Fitting a helical minibinder to an AHH domain-containing protein

A surface that mixes nonpolar side chains with exposed backbone poses a chemical problem: a binder must cover the oily groups without stranding the polar ones away from water. The target, an AHH domain-containing protein from Xanthomonadaceae (possibly a single domain of it), presented such a surface, assembled from loops, helices and strands.

Target sequence: MPNYRTLFQDHHSIEQQTLKNSELLDELQRAGKFDIHAPENRLFLPANPAFAQTMGITPHSGGPLGAYQYGLLDRLEDVYASRDGQAMLEGDPAAMDRVVQRVEQLRDTVKVGLINGDLNTNTPIGLTPAQTSQRVQDFFRDIPTYQQTHAQQIEALKGFTGVVIPPQV

Starting sequence of the 71-residue minibinder: NKEKKKRIKELMKQLRKLKEERKKEGNDEEVEDIEEVIEFAEDLLEKYPGNEFILDLIIKVLEAFIKYLKQ

Here is the predicted structure of the unmutated complex.
Amino acid sequence: MPNYRTLFQDHHSIEQQTLKNSELLDELQRAGKFDIHAPENRLFLPANPAFAQTMGITPHSGGPLGAYQYGLLDRLEDVYASRDGQAMLEGDPAAMDRVVQRVEQLRDTVKVGLINGDLNTNTPIGLTPAQTSQRVQDFFRDIPTYQQTHAQQIEALKGFTGVVIPPQV
Amino acid sequence: NKEKKKRIKELMKQLRKLKEERKKEGNDEEVEDIEEVIEFAEDLLEKYPGNEFILDLIIKVLEAFIKYLKQ
């Protein structure tokens, strides 16, 4: 994996803070089925201020929006509470495989949201923090519809890692 | 698809020309930046041949980076 240190910064699509607060991810990690540092969980976002200014976007910096963290946790709790999540905890290996697929689908849905500008990691130019938090909340609330609407794009970019230039809002 | 690949070849040619110019100027930092972006594009073309969404991503990155270098 190339290292894009000069102009970009590594962003974990399922963030490291999420790992600490999700019993589901903790179970998958203990089973060797989840690695938060895997290339497939990472994107590279513009972080150099002069470069970002050229493109009219906010440089990536600092921690995630709270709404982003809570939205991820809520969707992971949906999986944990599901029939497959509970069957996995009881030792069903086929259920665990299906849970892994749902987590990977969430990861890839988040990446597509970032690529399309439908999801934000920070406050874009032209919006307030409150407006941005509302957009992020709506994205995670509406994920089942988003996954249906963008199914082809999500499949085509499954496991994608690389540079992303978020569109202006 | 053919037009997007042609566009990428044109943008890569521009980047390689800029790389040589910055190398003559002794600007090692920009040479490294250009090499990283070229490597990004080549790696993605190899991994995802013919993927229209990936071609669009590459074009956007190359155009943004060339704009940045020419300011």

Every structure and every effect on binding described here came from computation rather than experiment.

In the starting model, the binder's second helix lay against target Tyr4, Thr6, Phe160 and Val163. Its third helix ran from target Gln153 and Leu157, past Ile165, to Phe51 and Thr54. Each trial altered the template, meaning the best design so far, and substitutions were carried forward only when the prediction improved.

1. Due to leucine in place of Val61, the predicted interaction was reinforced. Valine, on the third helix, had rested against target Val163 and Ile165. Leucine kept both contacts and also reached target Phe8, so its extra carbon probably filled nonpolar space that valine had left open. This design became the template.

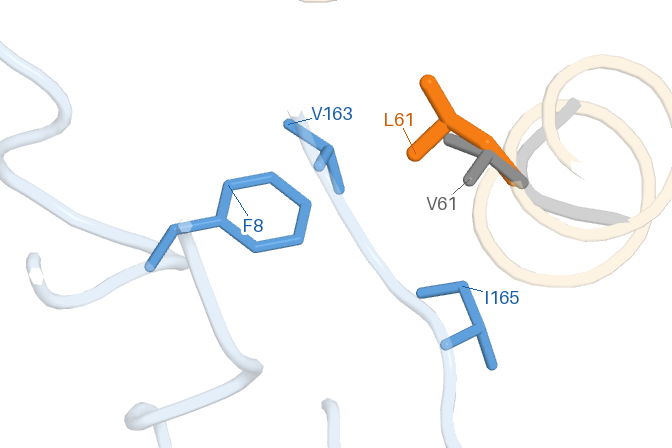
Leucine (orange) in place of Val61 (gray), with target Phe8, Val163 and Ile165 in blue. Here and below, any dashes link polar atoms that lie close in one sampled model; the text follows the consensus of the predictions, so the two can differ.

2. Methionine in place of Leu44 was assessed, and the verdict was a predicted gain. From the second helix, leucine had met target Phe160, whereas the longer, unbranched methionine also reached Gly162. Its flexibility may have let it settle against the backbone that glycine leaves exposed. Binder Tyr48 gained a hydrogen bond to the backbone of target Thr161, and binder Phe40 exchanged target Tyr4 for Phe44. Met44 was carried forward.

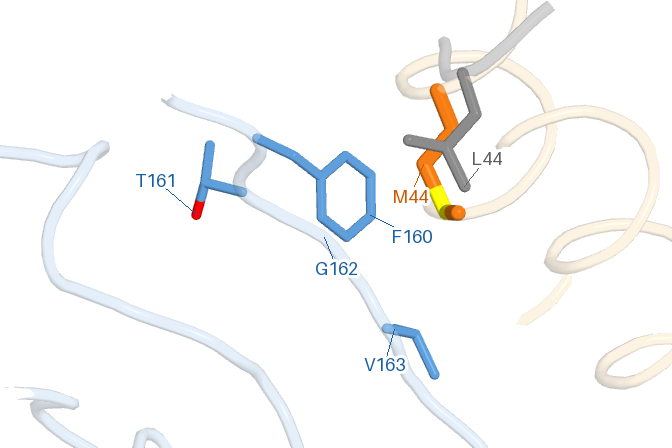
Methionine in place of Leu44, with target Phe160, Thr161, Gly162 and Val163.

3. With arginine in place of Val37 and histidine in place of Tyr48, binding was expected to be far poorer. Valine, on the second helix, had only grazed target Leu7 and Phe8, while arginine lay against Tyr4. In the binder's loop, histidine lost tyrosine's contacts with target Phe160 and Thr161, and the binder shifted on the target. Either the bulky charge or the lost loop contacts could have been responsible.

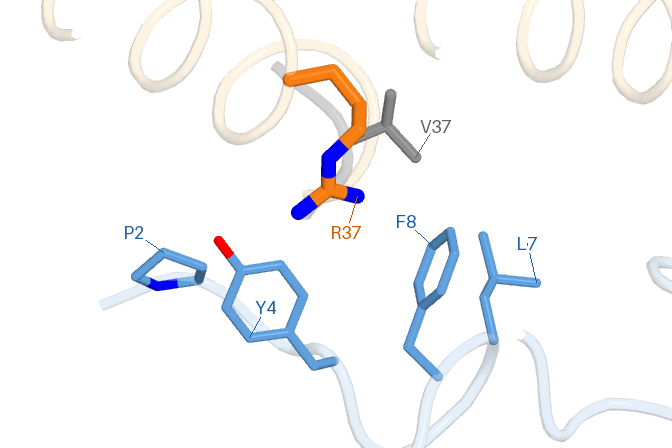
Arginine in place of Val37, with target Pro2, Tyr4, Leu7 and Phe8.

4. Due to arginine in place of Lys47 and proline in place of Leu61, the modelled interaction was severely undermined. Arginine, like lysine, scarcely met target Thr161. Proline stayed against target Val163 and Ile165 but lost Phe8, and binder Met44 and Tyr48 gave up their recently gained contacts. Proline cannot donate a backbone hydrogen bond and may have strained the third helix, although this trial alone could not separate the substitutions.

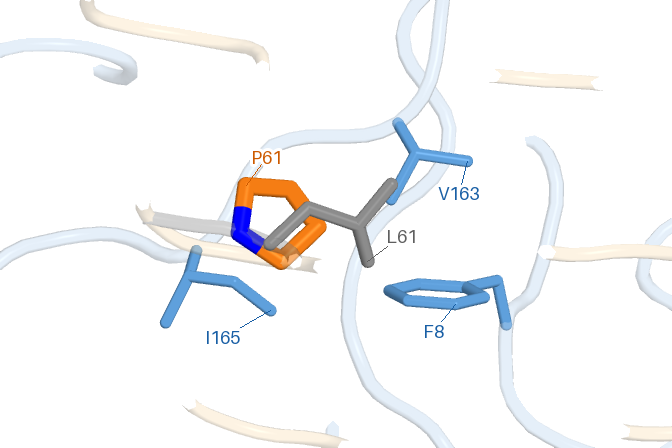
Proline in place of Leu61, with target Phe8, Val163 and Ile165.

5. Tyrosine in place of Asp33 and phenylalanine in place of Tyr68 were assessed together, and the computed verdict was neutral. On the second helix, Tyr33 kept aspartate's contact with target Leu7 but lost its hydrogen bond to Thr6. Near the end of the third helix, Phe68 covered target Ala50, Phe51 and Thr54 as tyrosine had. The template was retained.

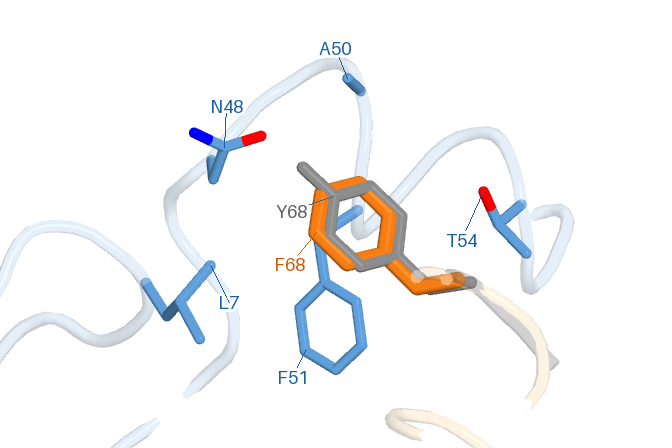
Phenylalanine in place of Tyr68, with target Leu7, Asn48, Ala50, Phe51 and Thr54.

6. With phenylalanine in place of Tyr68 alone, binding was expected to be comparable. Both rings lay against target Ala50, Phe51 and Thr54, which suggested that the hydroxyl added little in this template.

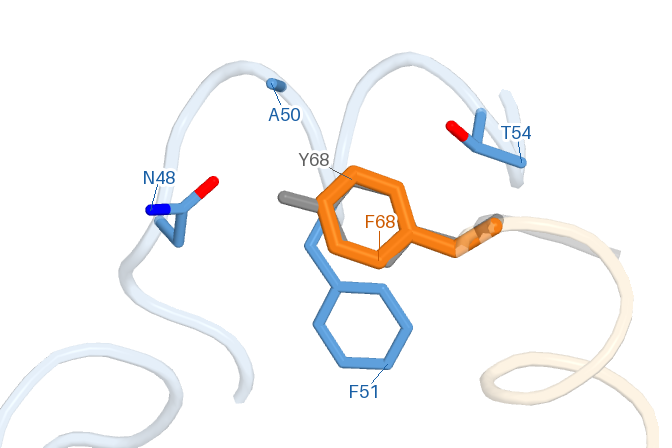
Phenylalanine in place of Tyr68, with target Asn48, Ala50, Phe51 and Thr54.

7. Arginine in place of Lys60 left the predicted interaction undisturbed. Lysine, on the third helix, had leaned on target Ile165 and hydrogen-bonded to its backbone. Arginine, with more donor groups, did the same and also bonded to the backbone of target Ile115. The added bond may only have repaid the cost of displacing water, and the template kept lysine.

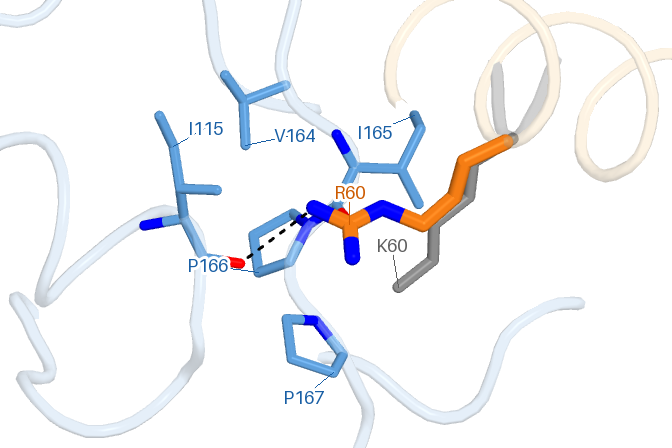
Arginine in place of Lys60, with target Ile115 and Val164 through Pro167.

8. Arginine in place of Lys47 was assessed alone, and the computed verdict was neutral. Lysine, at the end of the second helix, had just brushed target Thr161, and arginine formed a hydrogen bond to that residue's backbone without evident benefit. Its harmlessness here pointed to proline as the cause of the loss in trial 4.

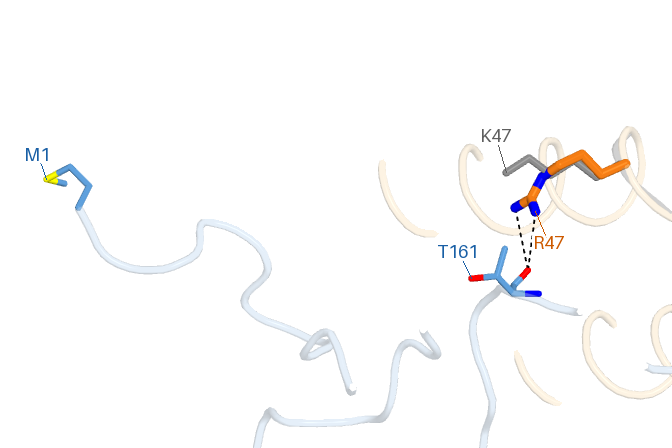
Arginine in place of Lys47, with target Met1 and Thr161.

9. With histidine in place of Leu57, binding was expected to be far poorer. Leucine, on the third helix, had nestled against target Ile115 and Phe160. Histidine lost the phenylalanine and hardly reached the isoleucine. A flat, polar ring was probably a poor match for this oily patch, and Leu57 stayed.

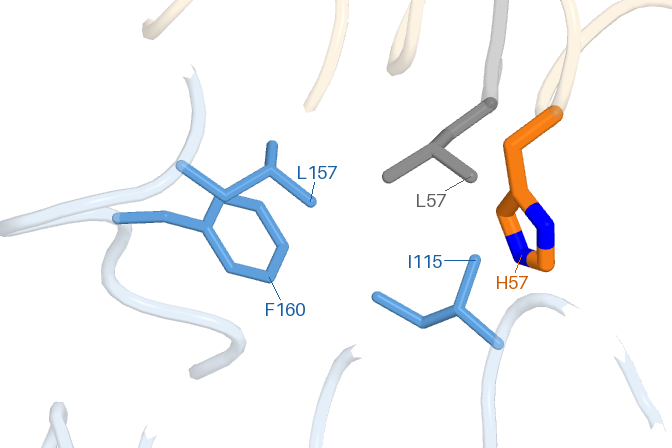
Histidine in place of Leu57, with target Ile115, Leu157 and Phe160.

10. Due to leucine in place of Phe40 and valine in place of Met44, the predicted interaction was greatly undermined. From the second helix, phenylalanine had spanned target Met1, Phe8, Phe44 and Val163, but leucine met only Tyr4 and Val163. Valine lost methionine's hold on target Phe160 and Gly162, and binder Tyr48 and Lys60 lost their bonds to the target backbone. Shrinking both side chains probably hollowed out the interface, although neither could be blamed separately.

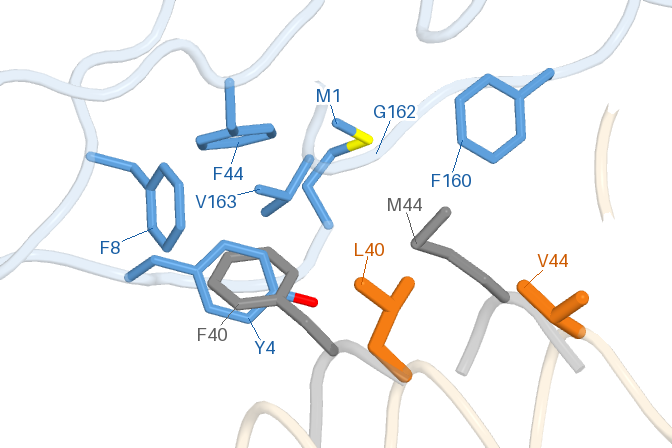
Leucine in place of Phe40 and valine in place of Met44, with target Tyr4, Phe8, Phe44, Phe160, Gly162 and Val163.

11. Glutamine in place of Glu36 and aspartate in place of Glu39 were assessed, and the computed verdict was neutral. Both glutamates, on the second helix, had touched target Tyr4, and Glu36 had hydrogen-bonded to target Thr6. Glutamine merely skimmed target Leu7 and Phe8, and aspartate made no lasting contact. The lost interactions apparently counted for little in this template.

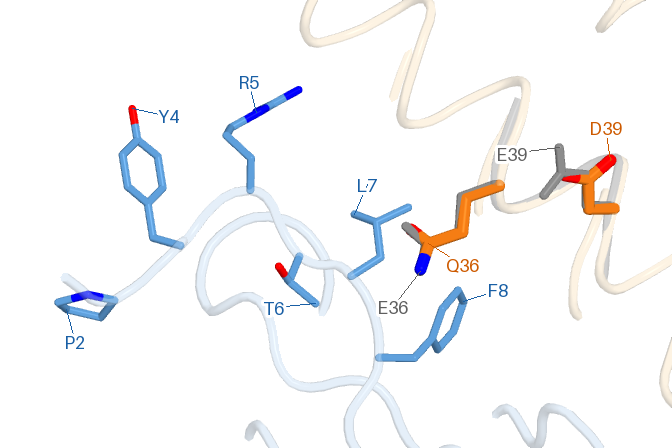
Glutamine in place of Glu36 and aspartate in place of Glu39, with target Pro2 and Tyr4 through Phe8.

12. With arginine in place of Lys60 and alanine in place of Phe65, binding was expected to be better. Arginine again bonded to the backbone of target Ile115 as well as Ile165. Phenylalanine, on the third helix, had pressed against target Leu7 and Phe51, whereas alanine only grazed Phe51. Meanwhile, binder Glu36 gained contacts with target Thr6 and Phe8 and a hydrogen bond to the Leu7 backbone. Since arginine alone had been neutral, the gain seemed to require alanine, by itself or in partnership. Removing the ring may have let the target's N-terminal segment settle against the second helix. Both substitutions entered the template.

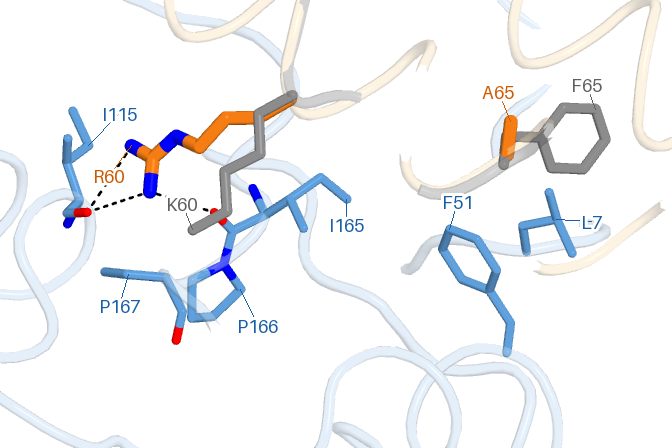
Arginine in place of Lys60 and alanine in place of Phe65, with target Leu7, Phe51, Ile115 and Ile165.

13. Tyrosine in place of Asp33 left the modelled interaction undisturbed. Aspartate had hydrogen-bonded to target Thr6 and touched Leu7. Tyrosine lay against both and bonded to target Asn48 instead, apparently an even exchange, so it was not adopted.

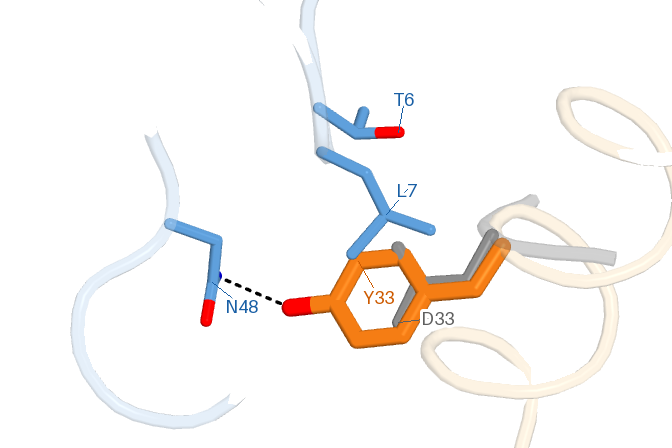
Tyrosine in place of Asp33, with target Thr6, Leu7 and Asn48.

14. Arginine in place of Glu39 was assessed, and the predicted verdict was neutral. Glutamate had only skirted target Met1, Pro2 and Asn3, and arginine found no stable partner. Such indifference to charge reversal suggested a position facing mostly solvent.

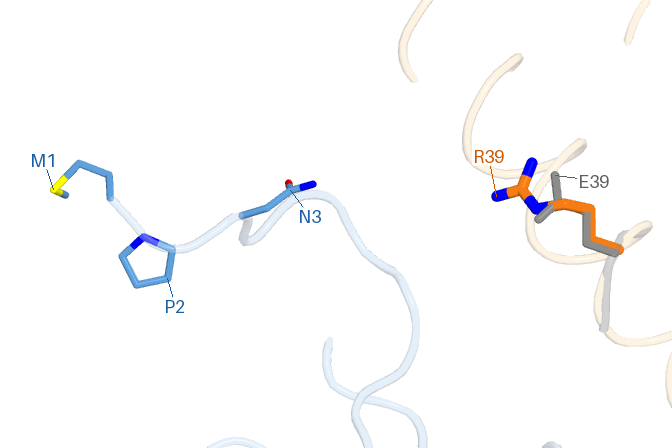
Arginine in place of Glu39, with target Met1, Pro2 and Asn3.

15. With phenylalanine in place of both Asp33 and Tyr68, binding was expected to be poorer. Phe33 touched target Tyr4 and Leu7 but could not keep the hydrogen bond to Thr6. Phe68 lacked the contact with target Leu7 that tyrosine made in this template, and binder Glu36 lost hydrogen bonds to target Thr6 and Leu7. Disruption of this polar network was a plausible cause, although similar bonds had been lost harmlessly in trials 5 and 11. Phe68 had been neutral only in an earlier template, so the blame remained unassigned.

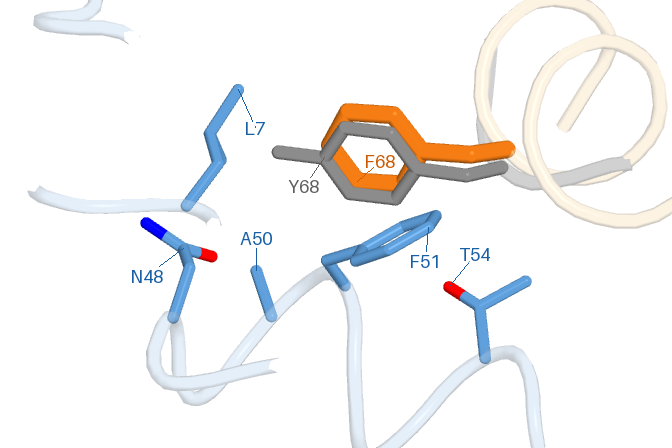
Phenylalanine in place of Tyr68, with target Leu7, Asn48, Ala50, Phe51 and Thr54.

16. Glutamate in place of Asp43 and serine in place of Arg60 left the predicted interaction undisturbed. Neither acid, on the second helix, engaged the target consistently. The short serine lost arginine's bonds to the backbone of target Ile115 and Ile165, and binder Asp33 lost its bond to target Thr6. These bonds therefore appeared dispensable here.

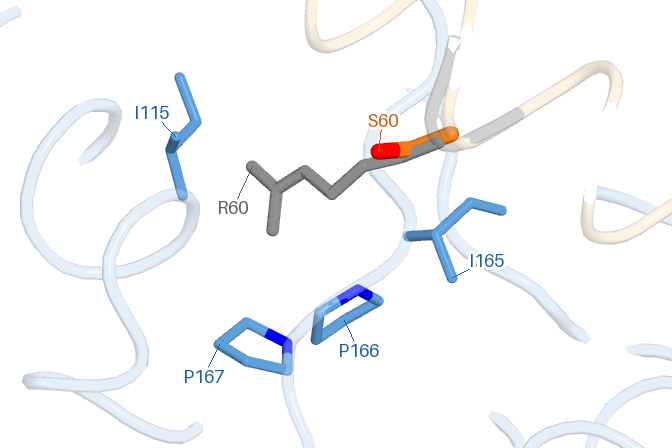
Serine in place of Arg60, with target Ile115, Ile165, Pro166 and Pro167.

17. Tyrosine in place of Glu32 and methionine in place of Arg60 were assessed, and the verdict was a large predicted loss. On the second helix, tyrosine lost glutamate's faint contact with target Thr6. Methionine gave up arginine's backbone bonds and only brushed target Met55, but serine had lost those bonds without penalty. Wider rearrangement may have mattered more: binder Leu61 traded target Val163 for Met55, and binder Met44 left target Gly162. The contacts did not reveal which substitution was responsible.

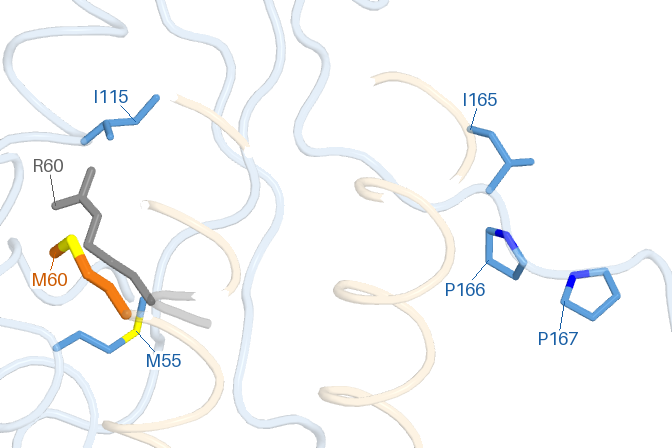
Methionine in place of Arg60, with target Met55, Ile115 and Ile165.

18. With tryptophan in place of Tyr48 and leucine in place of Phe53, binding was expected to be better. Tryptophan kept the contact with target Phe160 and lay against Thr161 instead of bonding to its backbone. Early in the third helix, leucine retained target Gln153 and Leu157 but released Ala156. Elsewhere, binder Val37 gained target Phe8, while binder Leu61 lost target Ile165. The broader indole may have covered the target loop better, or the smaller leucine may have eased the fit. Both were carried forward.

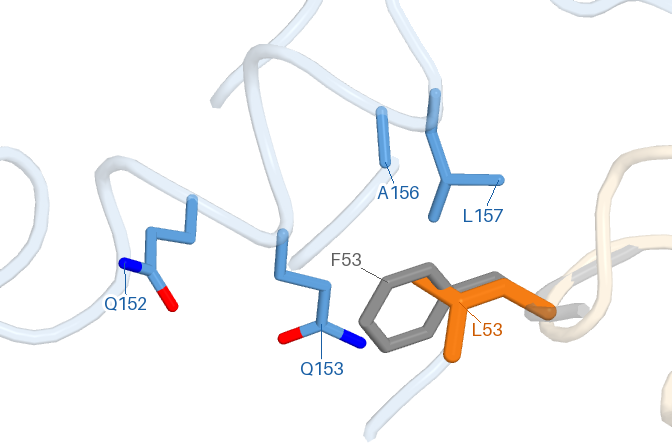
Leucine in place of Phe53, with target Gln152, Gln153, Ala156 and Leu157.

19. Due to tyrosine in place of Phe40, the predicted interaction was severely undermined. Phenylalanine had sat among target Pro2, Phe8, Phe44 and Val163. Tyrosine kept both aromatic partners, met target Gly162 and hydrogen-bonded to the backbone of target Phe44, but lost Pro2 and Val163. The binder shifted, and its Asp33 and Glu36 lost their bonds to target Thr6. Accommodating the hydroxyl apparently cost much more than its bond returned.

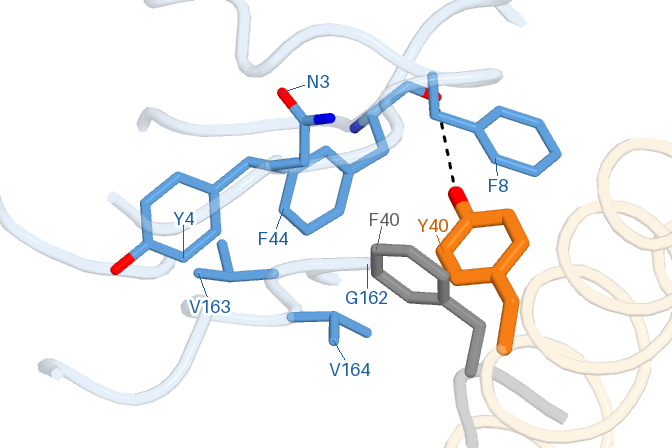
Tyrosine in place of Phe40, with target Phe8, Phe44, Gly162 and Val163.

The best design was that of trial 18, which was predicted to bind far better than the starting design, with a confidently modelled interface. It carried the substitutions Met44, Trp48, Leu53, Arg60, Leu61 and Ala65.

Final sequence: NKEKKKRIKELMKQLRKLKEERKKEGNDEEVEDIEEVIEFAEDMLEKWPGNELILDLIIRLLEAAIKYLKQ

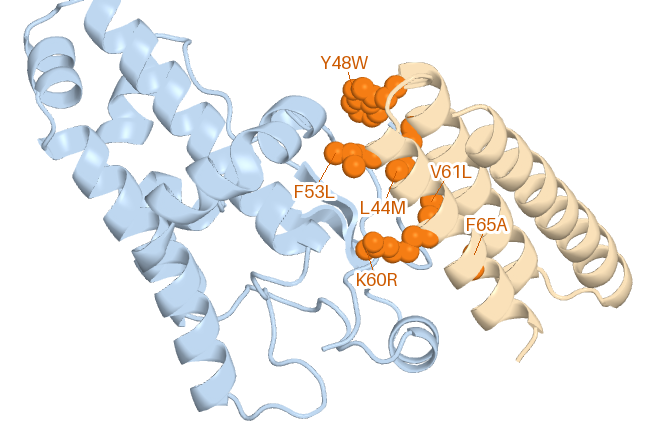
The final complex, with the target in pale blue, the binder in pale orange and side chains that differ from the start as orange spheres.

The predictions favored a closely fitted nonpolar core. On the binder's second helix, this meant phenylalanine at 40 against target Phe8, Phe44 and Val163, and methionine at 44 against target Phe160 and Gly162. On the third, it meant leucine at 57 against target Ile115 and Phe160, and leucine at 61 reaching target Phe8. Greater bulk was not always preferred: tryptophan at 48 was favored together with a smaller leucine at 53, and alanine at 65 together with arginine at 60.

Around this core, the binder tolerated aspartate or tyrosine at 33, either charge at 39 and either lysine or arginine at 47, while an aromatic ring at 68 covered target Phe51. Extra hydrogen bonds alone brought no predicted gain. The predictions argued against a polar group at 40 or 57 and proline at 61. They also disfavored, as pairs, smaller residues at 40 and 44, Arg37 with His48, Tyr32 with Met60, and phenylalanine at both 33 and 68.